# Refining a minibinder against a YhcH/YjgK/YiaL family protein

The surface this binder covers is a stretch of β-strands and neighboring loops on a YhcH/YjgK/YiaL family protein from Vagococcus salmoninarum. Hydrophobic side chains and exposed backbone lie there beside charged groups. The binder, a helical protein of 65 residues, meets them mainly with helices 1 and 4.

Target sequence: MIIDDITNYQRYQELDDLARALEIMYDIYQSKNFPTDNQELSARSKINSVSFMSRLPGEDEQFENHRQWLDIHFIFNGSEEILVGSASQMEVQQAYDQSQDIEFLRGTETVKVTLEAGQFLICYPGEAHCVGVSGNPEQAVPISKLVGKIKMTD

Starting binder: SKENRARAFRIMYAVSSSGDKELQKLVVEIFDDEEKRDELFEALGFDEEAREYMIETVKVLKEKL

Here is the predicted structure of the unmutated complex.
Amino acid sequence: MIIDDITNYQRYQELDDLARALEIMYDIYQSKNFPTDNQELSARSKINSVSFMSRLPGEDEQFENHRQWLDIHFIFNGSEEILVGSASQMEVQQAYDQSQDIEFLRGTETVKVTLEAGQFLICYPGEAHCVGVSGNPEQAVPISKLVGKIKMTD
Amino acid sequence: SKENRARAFRIMYAVSSSGDKELQKLVVEIFDDEEKRDELFEALGFDEEAREYMIETVKVLKEKL
């Protein structure tokens, strides 16, 4: 799990697809123009533009986990709290679907991450996460975020 | 209710994060038609809080499209 400001994107050069995705997110953020379309960078990397209303804390907790794809959660506008924990320490509610690279779990997070605009979170495979909580515990807010998907397996 | 709001969130986040523009347009079309929207709310058994959440989220989604 990595949490950083998008302005520090040049730190993350060890994986070419990740480095490219973060640079694109940086350029989008600097432009102040949130894209309406998703971007398929390759068969192994994409950036989805996601817009929704956050939910207040205390909602039902359903965690998701991926085994083949890394997630980048970058906040362009608004704020989001993401709950993160180890999938190996959670209870499987819905078995892994290989075709969609997803499983659903119930458990307790290890950390709550609050992301403000200009910040990102990377969840590696095995890092179960629960998204969409308002960064303001008293108010739901509109969120615009870029969700990067980077394939980690050959 | 808490349960209704959680269900409404999971539905809307799945739609919003899907990358499926045709699905997103269909959801907006349903919500532009008050009768179809209300029929969907009845079918899902949603209370007023969950309905308000979905209406506001669809407005955010519509601006993206």

All structures and binding effects described here are computed, and none has been tested by experiment. Each mutant is built from and compared with the best design so far, called the reference. Every change is in the binder, and target residues are identified as such.

## 1. E39A and F41L

E39 and F41 sit in helix 3, where neither keeps a steady contact with the target. The mutant is predicted to bind better and becomes the reference.

A39 and L41 stay out of the interface too. Elsewhere, S17 gains a backbone hydrogen bond with target N38 and K64 a hydrogen bond to target S144, while Y13 stops packing against target K145. Any benefit is probably indirect, perhaps a shift in how the helices settle together.

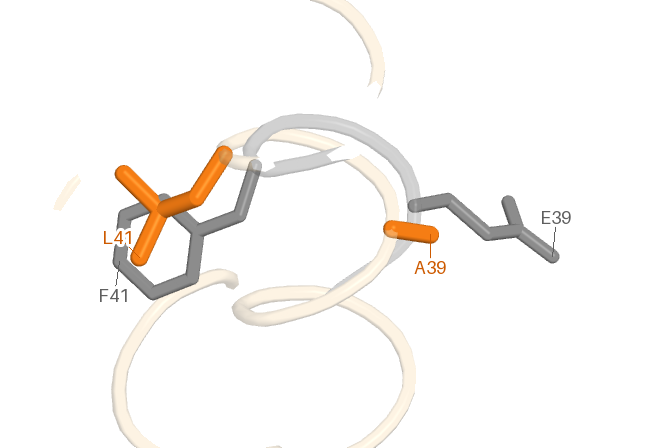
E39A and F41L, with no target residue near enough to draw; close-ups show old side chains in gray, new ones in orange and target residues in blue. Only one of the repeated predictions is pictured each time, with dashes for its possible hydrogen bonds; a bond that most other predictions lack is treated as absent in the text.

## 2. F9S and T57F

F9, in helix 1, nestles against target F52, R55, V131 and G132. T57, in helix 4, rests on target F52 and M53. Predicted binding is much weaker, and the reference stands.

S9 touches only target R55, forming a hydrogen bond, while F57 keeps the threonine's partners. Losing the ring that covers a largely hydrophobic patch is a likely cost, though bulk at 57 may also contribute.

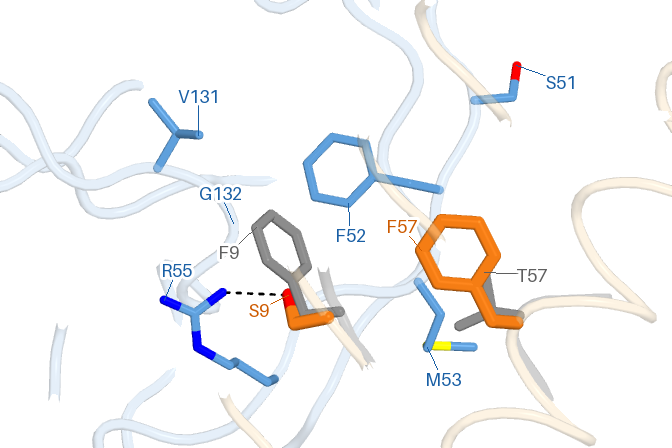
F9S and T57F beside target F52, M53, R55, V131 and G132.

## 3. R5Q and F9W

R5, in helix 1, only grazes target L56, P57 and G58, whereas F9 sits on its patch around target F52. The pair is computed to be unfavorable and is dropped.

Q5 lies against target R55 and hydrogen bonds to the backbone of target L56. W9 keeps the phenylalanine's partners, but Y13 loses its hydrogen bond to target K145. The larger ring may disturb its neighbor one helical turn away.

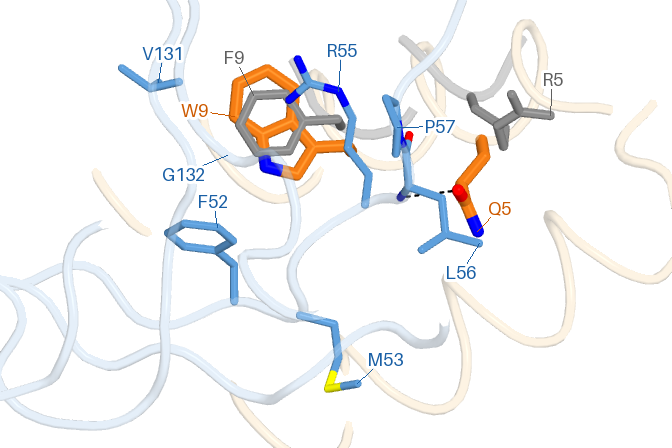
R5Q and F9W near target F52, R55, L56, V131 and G132.

## 4. F9L and T57K

These changes replace two residues that meet at target F52: the ring of F9 and the small, branched T57. The mutant is far inferior by the score and is discarded.

The model finds no reliable placement for the binder, so new contacts cannot be assigned. Leucine lacks a flat aromatic face and lysine brings charge to a hydrophobic spot; either could be responsible.

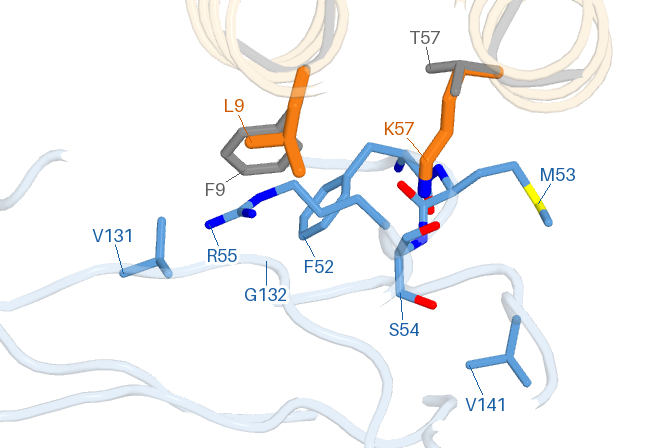
F9L and T57K laid onto the earlier pose, with target F52, M53, R55 and V131.

## 5. R10N and Y13L

In helix 1, R10 hydrogen bonds to target Q62. Y13 lies against target V50, F52 and V131 and hydrogen bonds to target K145. Predicted binding is reduced, so both original residues stay.

N10 makes no lasting contact, and L13 reaches only target F52. Both replacements seem too short, and leucine also lacks the hydroxyl that lets tyrosine pair hydrophobic packing with a polar bond.

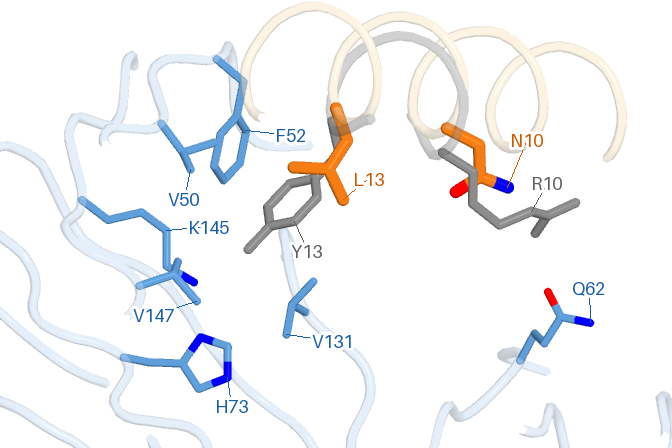
R10N and Y13L with target V50, F52, Q62, V131 and K145.

## 6. F9W and L40F

F9 touches target F52, R55, V131 and G132, while L40 in helix 3 has no steady target partner. This mutant is predicted to bind much worse and is set aside.

W9 loses target F52, F40 makes no lasting contact, and K2 loses its salt bridge to target E59. Tryptophan may fit the patch poorly, although F40 could also disturb the binder's own packing.

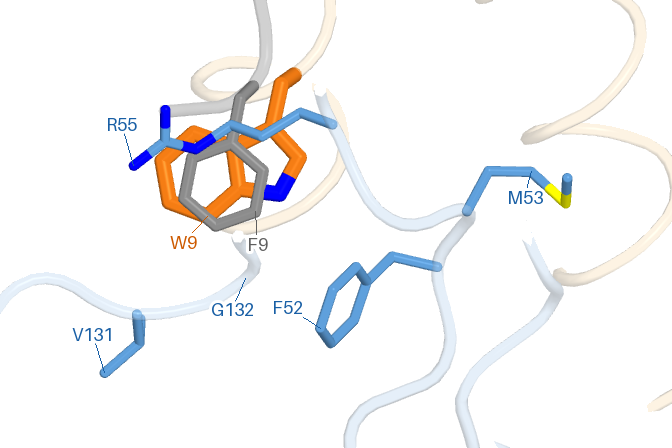
F9W against target F52, M53, R55, V131 and G132.

## 7. Y13W and T57S

Y13 supplies a ring and a hydrogen bond to target K145, and T57 leans on target F52 and M53. Together the changes are computed to be strongly unfavorable, and neither is kept.

W13 retains the packing and lies against target K145, but the hydrogen bond is gone. S57, one methyl group smaller than threonine, just brushes target M53. Both losses plausibly count.

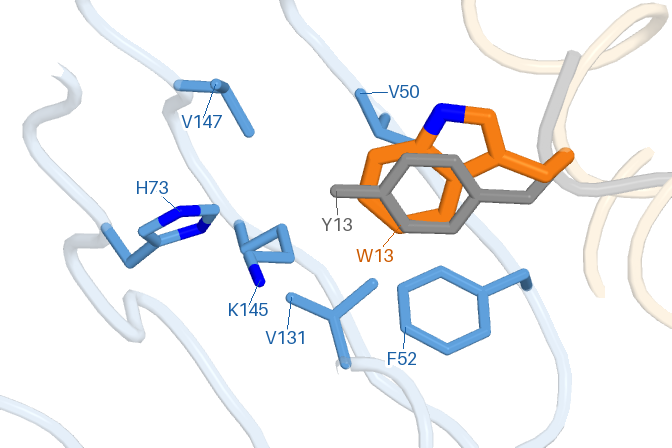
Y13W among target V50, F52, V131 and K145.

## 8. S17D and Y53L

S17, in helix 1, touches target V50 and has a backbone hydrogen bond with target N38. Y53, in helix 4, rests on target M53 and R55 and hydrogen bonds to the backbone of the former. Predicted binding is far weaker, leaving the reference in place.

D17 forms a salt bridge with target K149 and a backbone hydrogen bond with target N48, but L53 makes no steady contact. The new charge pair apparently cannot offset the missing tyrosine, and aspartate may carry its own cost because it suits helices poorly.

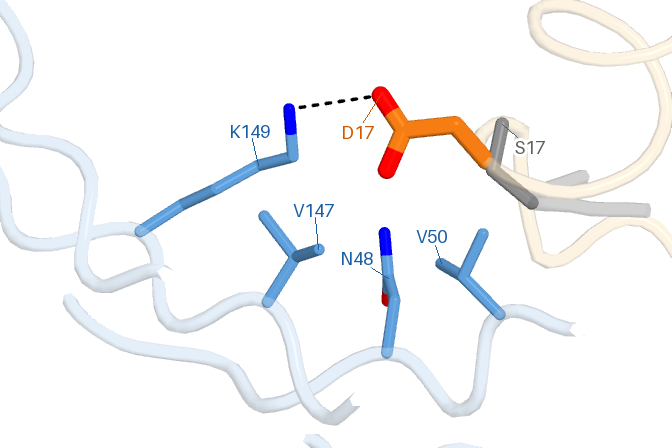
S17D beside target N48, V50, V147 and K149.

## 9. N4Q and T57N

N4, in helix 1, has no steady target contact, and T57 packs against target F52 and M53. Predicted binding is improved, and this mutant takes over as the reference.

Q4 remains uninvolved. N57 touches target M53 and hydrogen bonds to its backbone, while K64 trades target S144 for T36 and S49. An amide suits a strand's exposed backbone, making N57 the likelier cause, though glutamine's greater preference for helices could also help.

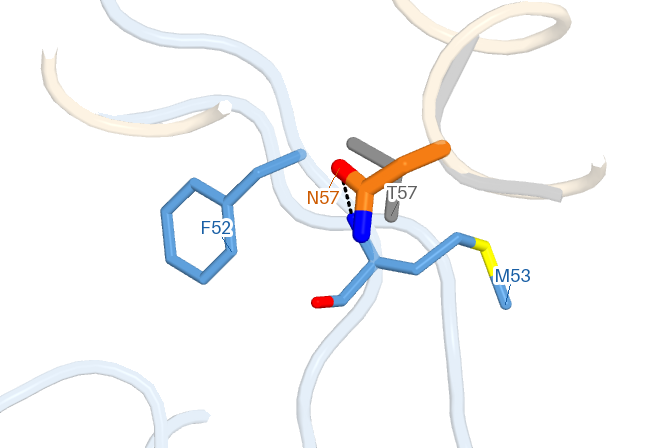
T57N next to target F52 and M53.

## 10. Y53F and E56P

Y53 hydrogen bonds to the backbone of target M53 and packs against target M53 and R55. E56, also in helix 4, scarcely reaches target M53. The mutant is predicted to bind far worse and is abandoned.

The binder adopts a different pose, with F53 against target I2 and P56 out of steady contact. Removing the hydroxyl may release an anchor, but proline, which disrupts helices, could explain the result as well.

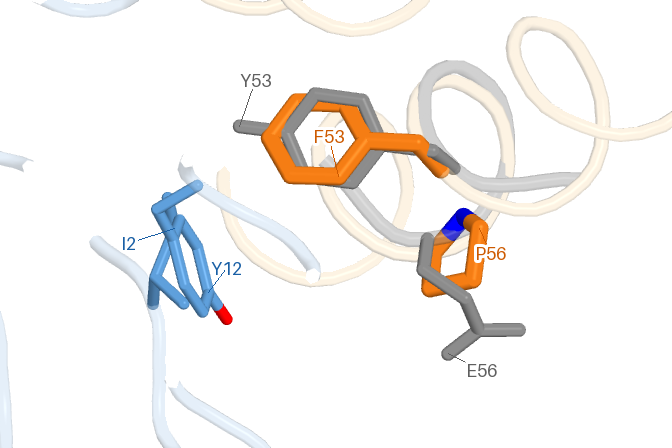
Y53F and E56P near target I2 and Y12, with the old binder laid onto the new pose.

## 11. F9W

Only F9 changes here, on its patch of target F52, R55, V131 and G132. Predicted binding is greatly reduced, so phenylalanine stays.

W9 touches the same residues, yet Y13 loses its hydrogen bond to target K145 and K2 its salt bridge to target E59. This isolates tryptophan as unfavorable in the model, probably because its bulk nudges helix 1 out of position.

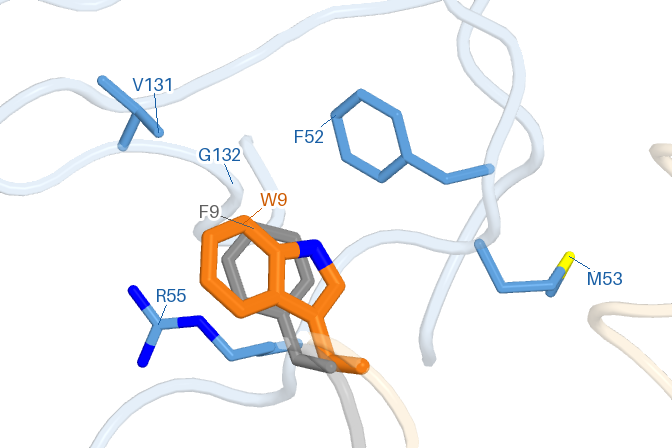
F9W with target F52, M53, R55, V131 and G132.

## 12. F9N and K21E

F9 covers the patch around target F52. K21, in helix 2, forms a salt bridge with target D37 and a hydrogen bond to the backbone of target T36. The combination is far inferior by the score and is not retained.

N9 hydrogen bonds to target R55 and the backbones of target M53 and G132, but leaves target F52 and V131. E21 puts a negative charge beside target D37. Lost hydrophobic packing and added repulsion probably outweigh the new bonds.

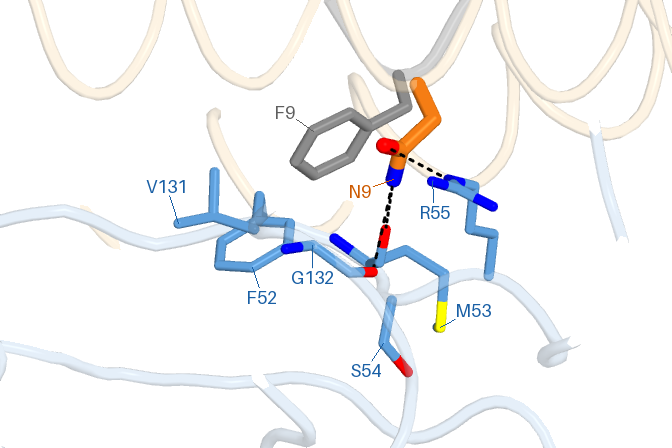
F9N near target F52, M53, R55, V131 and G132.

## 13. N57Q and V60T

N57 hydrogen bonds to the backbone of target M53, and V60, further along helix 4, sits on target S51, F52 and M53. The mutant is predicted to bind worse, and the reference holds.

Q57 preserves the asparagine's contacts, whereas T60 loses target M53. Threonine swaps one of valine's methyl groups for a hydroxyl, which likely suits this hydrophobic spot less, although the longer amide at 57 may share the cost.

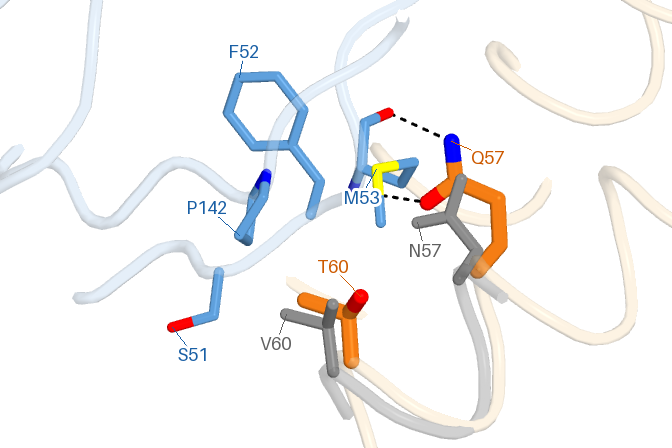
N57Q and V60T beside target S51, F52, M53 and P142.

## 14. L26A

L26, in helix 2, makes no steady contact with the target. Predicted binding is essentially unchanged, and the change is not carried forward.

A26 is likewise out of contact. K2 loses its salt bridge to target E59, which suggests that this pair contributes little.

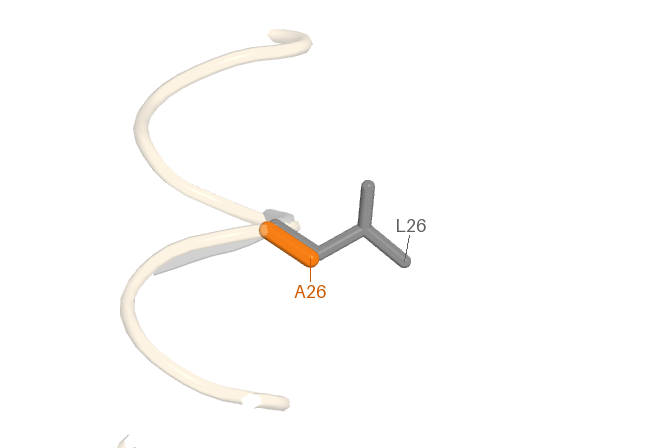
L26A, with no target residue near enough to draw.

## 15. K21L

K21 pairs with target D37 and hydrogen bonds to the backbone of target T36. The change is computed to be favorable and enters the reference.

L21 gives up both polar bonds and packs against target T36. Along helix 4, N57, V60 and K64 pick up target F52, P142 and F34, respectively. Exposed salt bridges compete with water and are often worth little, so a nonpolar contact and a better-seated helix may be the better trade.

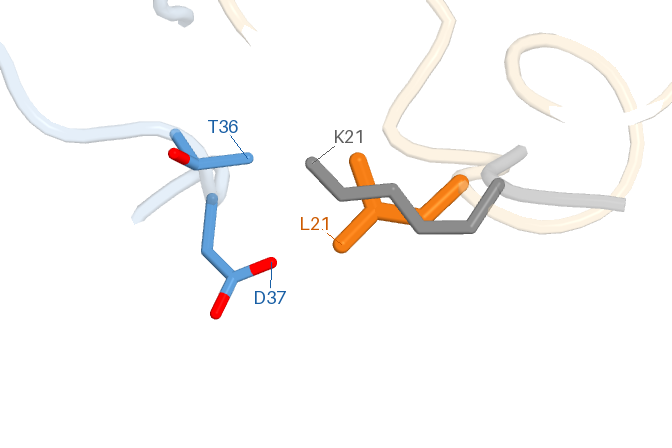
K21L beside target T36 and D37.

## 16. R5K and A6G

In the current reference, neither R5 nor A6 of helix 1 holds a steady target contact. Predicted binding is stronger, and both changes are adopted.

K5 forms a salt bridge with target E59, G6 skims target E59 and D60, and R10 gains a salt bridge with target D60. Glycine may let the helix approach this acidic loop, although the two changes are not separated. The gain comes despite binder E49 now lying near the like-charged target E59.

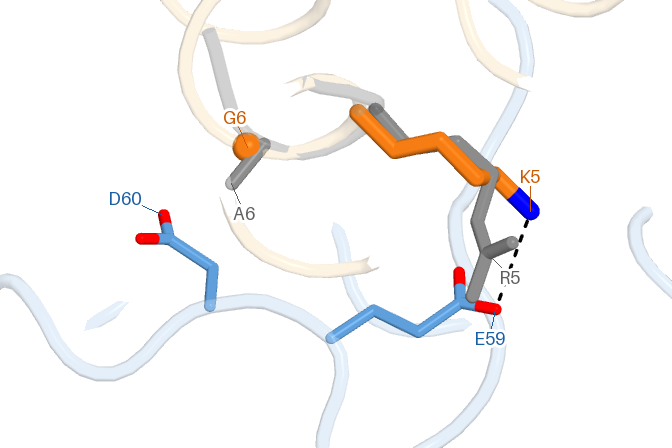
R5K and A6G facing target E59 and D60.

## 17. S17E and V60Y

S17 touches target V50 and has a backbone hydrogen bond with target N38. V60 rests on target S51, F52, M53 and P142. The mutant is predicted to bind worse and is passed over.

E17 adds a hydrogen bond to target N48 and a salt bridge with target K149, while Y60 reaches target I143 and hydrogen bonds to target S144. However, L21 leaves target T36 and Y53 leaves target R55. The contacts do not clearly explain the outcome; the larger side chains may unsettle the overall fit.

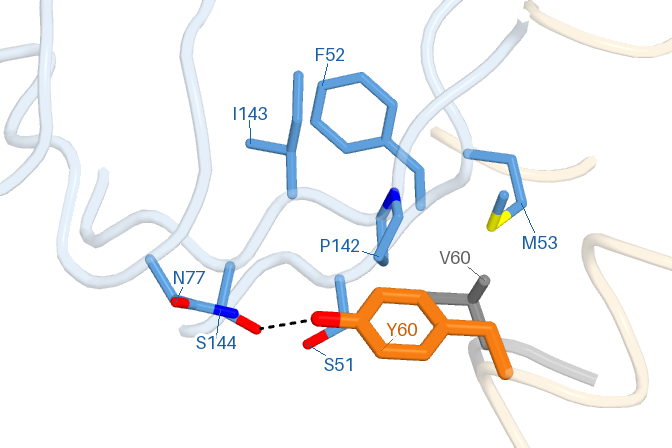
V60Y with target S51, F52, M53, P142, I143 and S144.

## What this target wants from a binder

The best design is mutant 16, which carries N4Q, R5K, A6G, K21L, E39A, F41L and T57N. It is predicted to bind much better than the starting binder, and its interface is modeled with confidence.

Final binder: SKEQKGRAFRIMYAVSSSGDLELQKLVVEIFDDEEKRDALLEALGFDEEAREYMIENVKVLKEKL

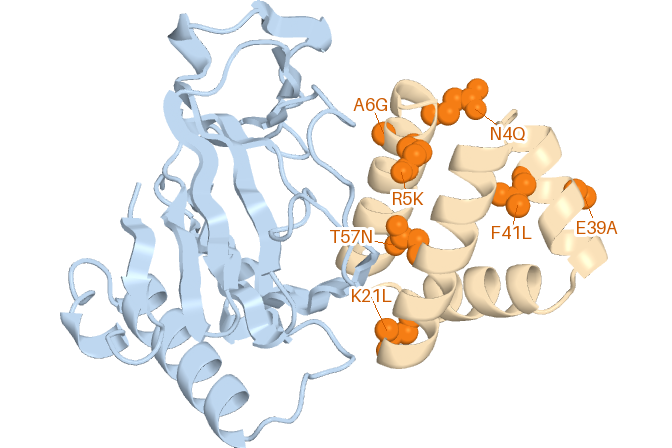
The final complex, with the target in pale blue, the binder in pale orange and side chains that differ from the start as orange spheres.

The predictions favor an interface built around target F52 and M53. Position 9 does best with phenylalanine, since every mutant with a larger, smaller or polar residue there is predicted to bind worse. Tyrosines at 13 and 53 combine packing with hydrogen bonds, to target K145 and the backbone of target M53 respectively. Asparagine at 57 bonds to that same backbone, and compact, nonpolar valine suits 60. At the edges, the models favor serine at 17, leucine at 21, and positive side chains at 5 and 10 facing target E59 and D60.

The predictions argue against tryptophan at 9 and against trading hydrophobic packing for extra polar bonds. Proline in helix 4 and acidic residues at 17 or 21 also look risky, though each appears only alongside another change. Only F9W, K21L and L26A are tested alone, so the other preferences are less certain.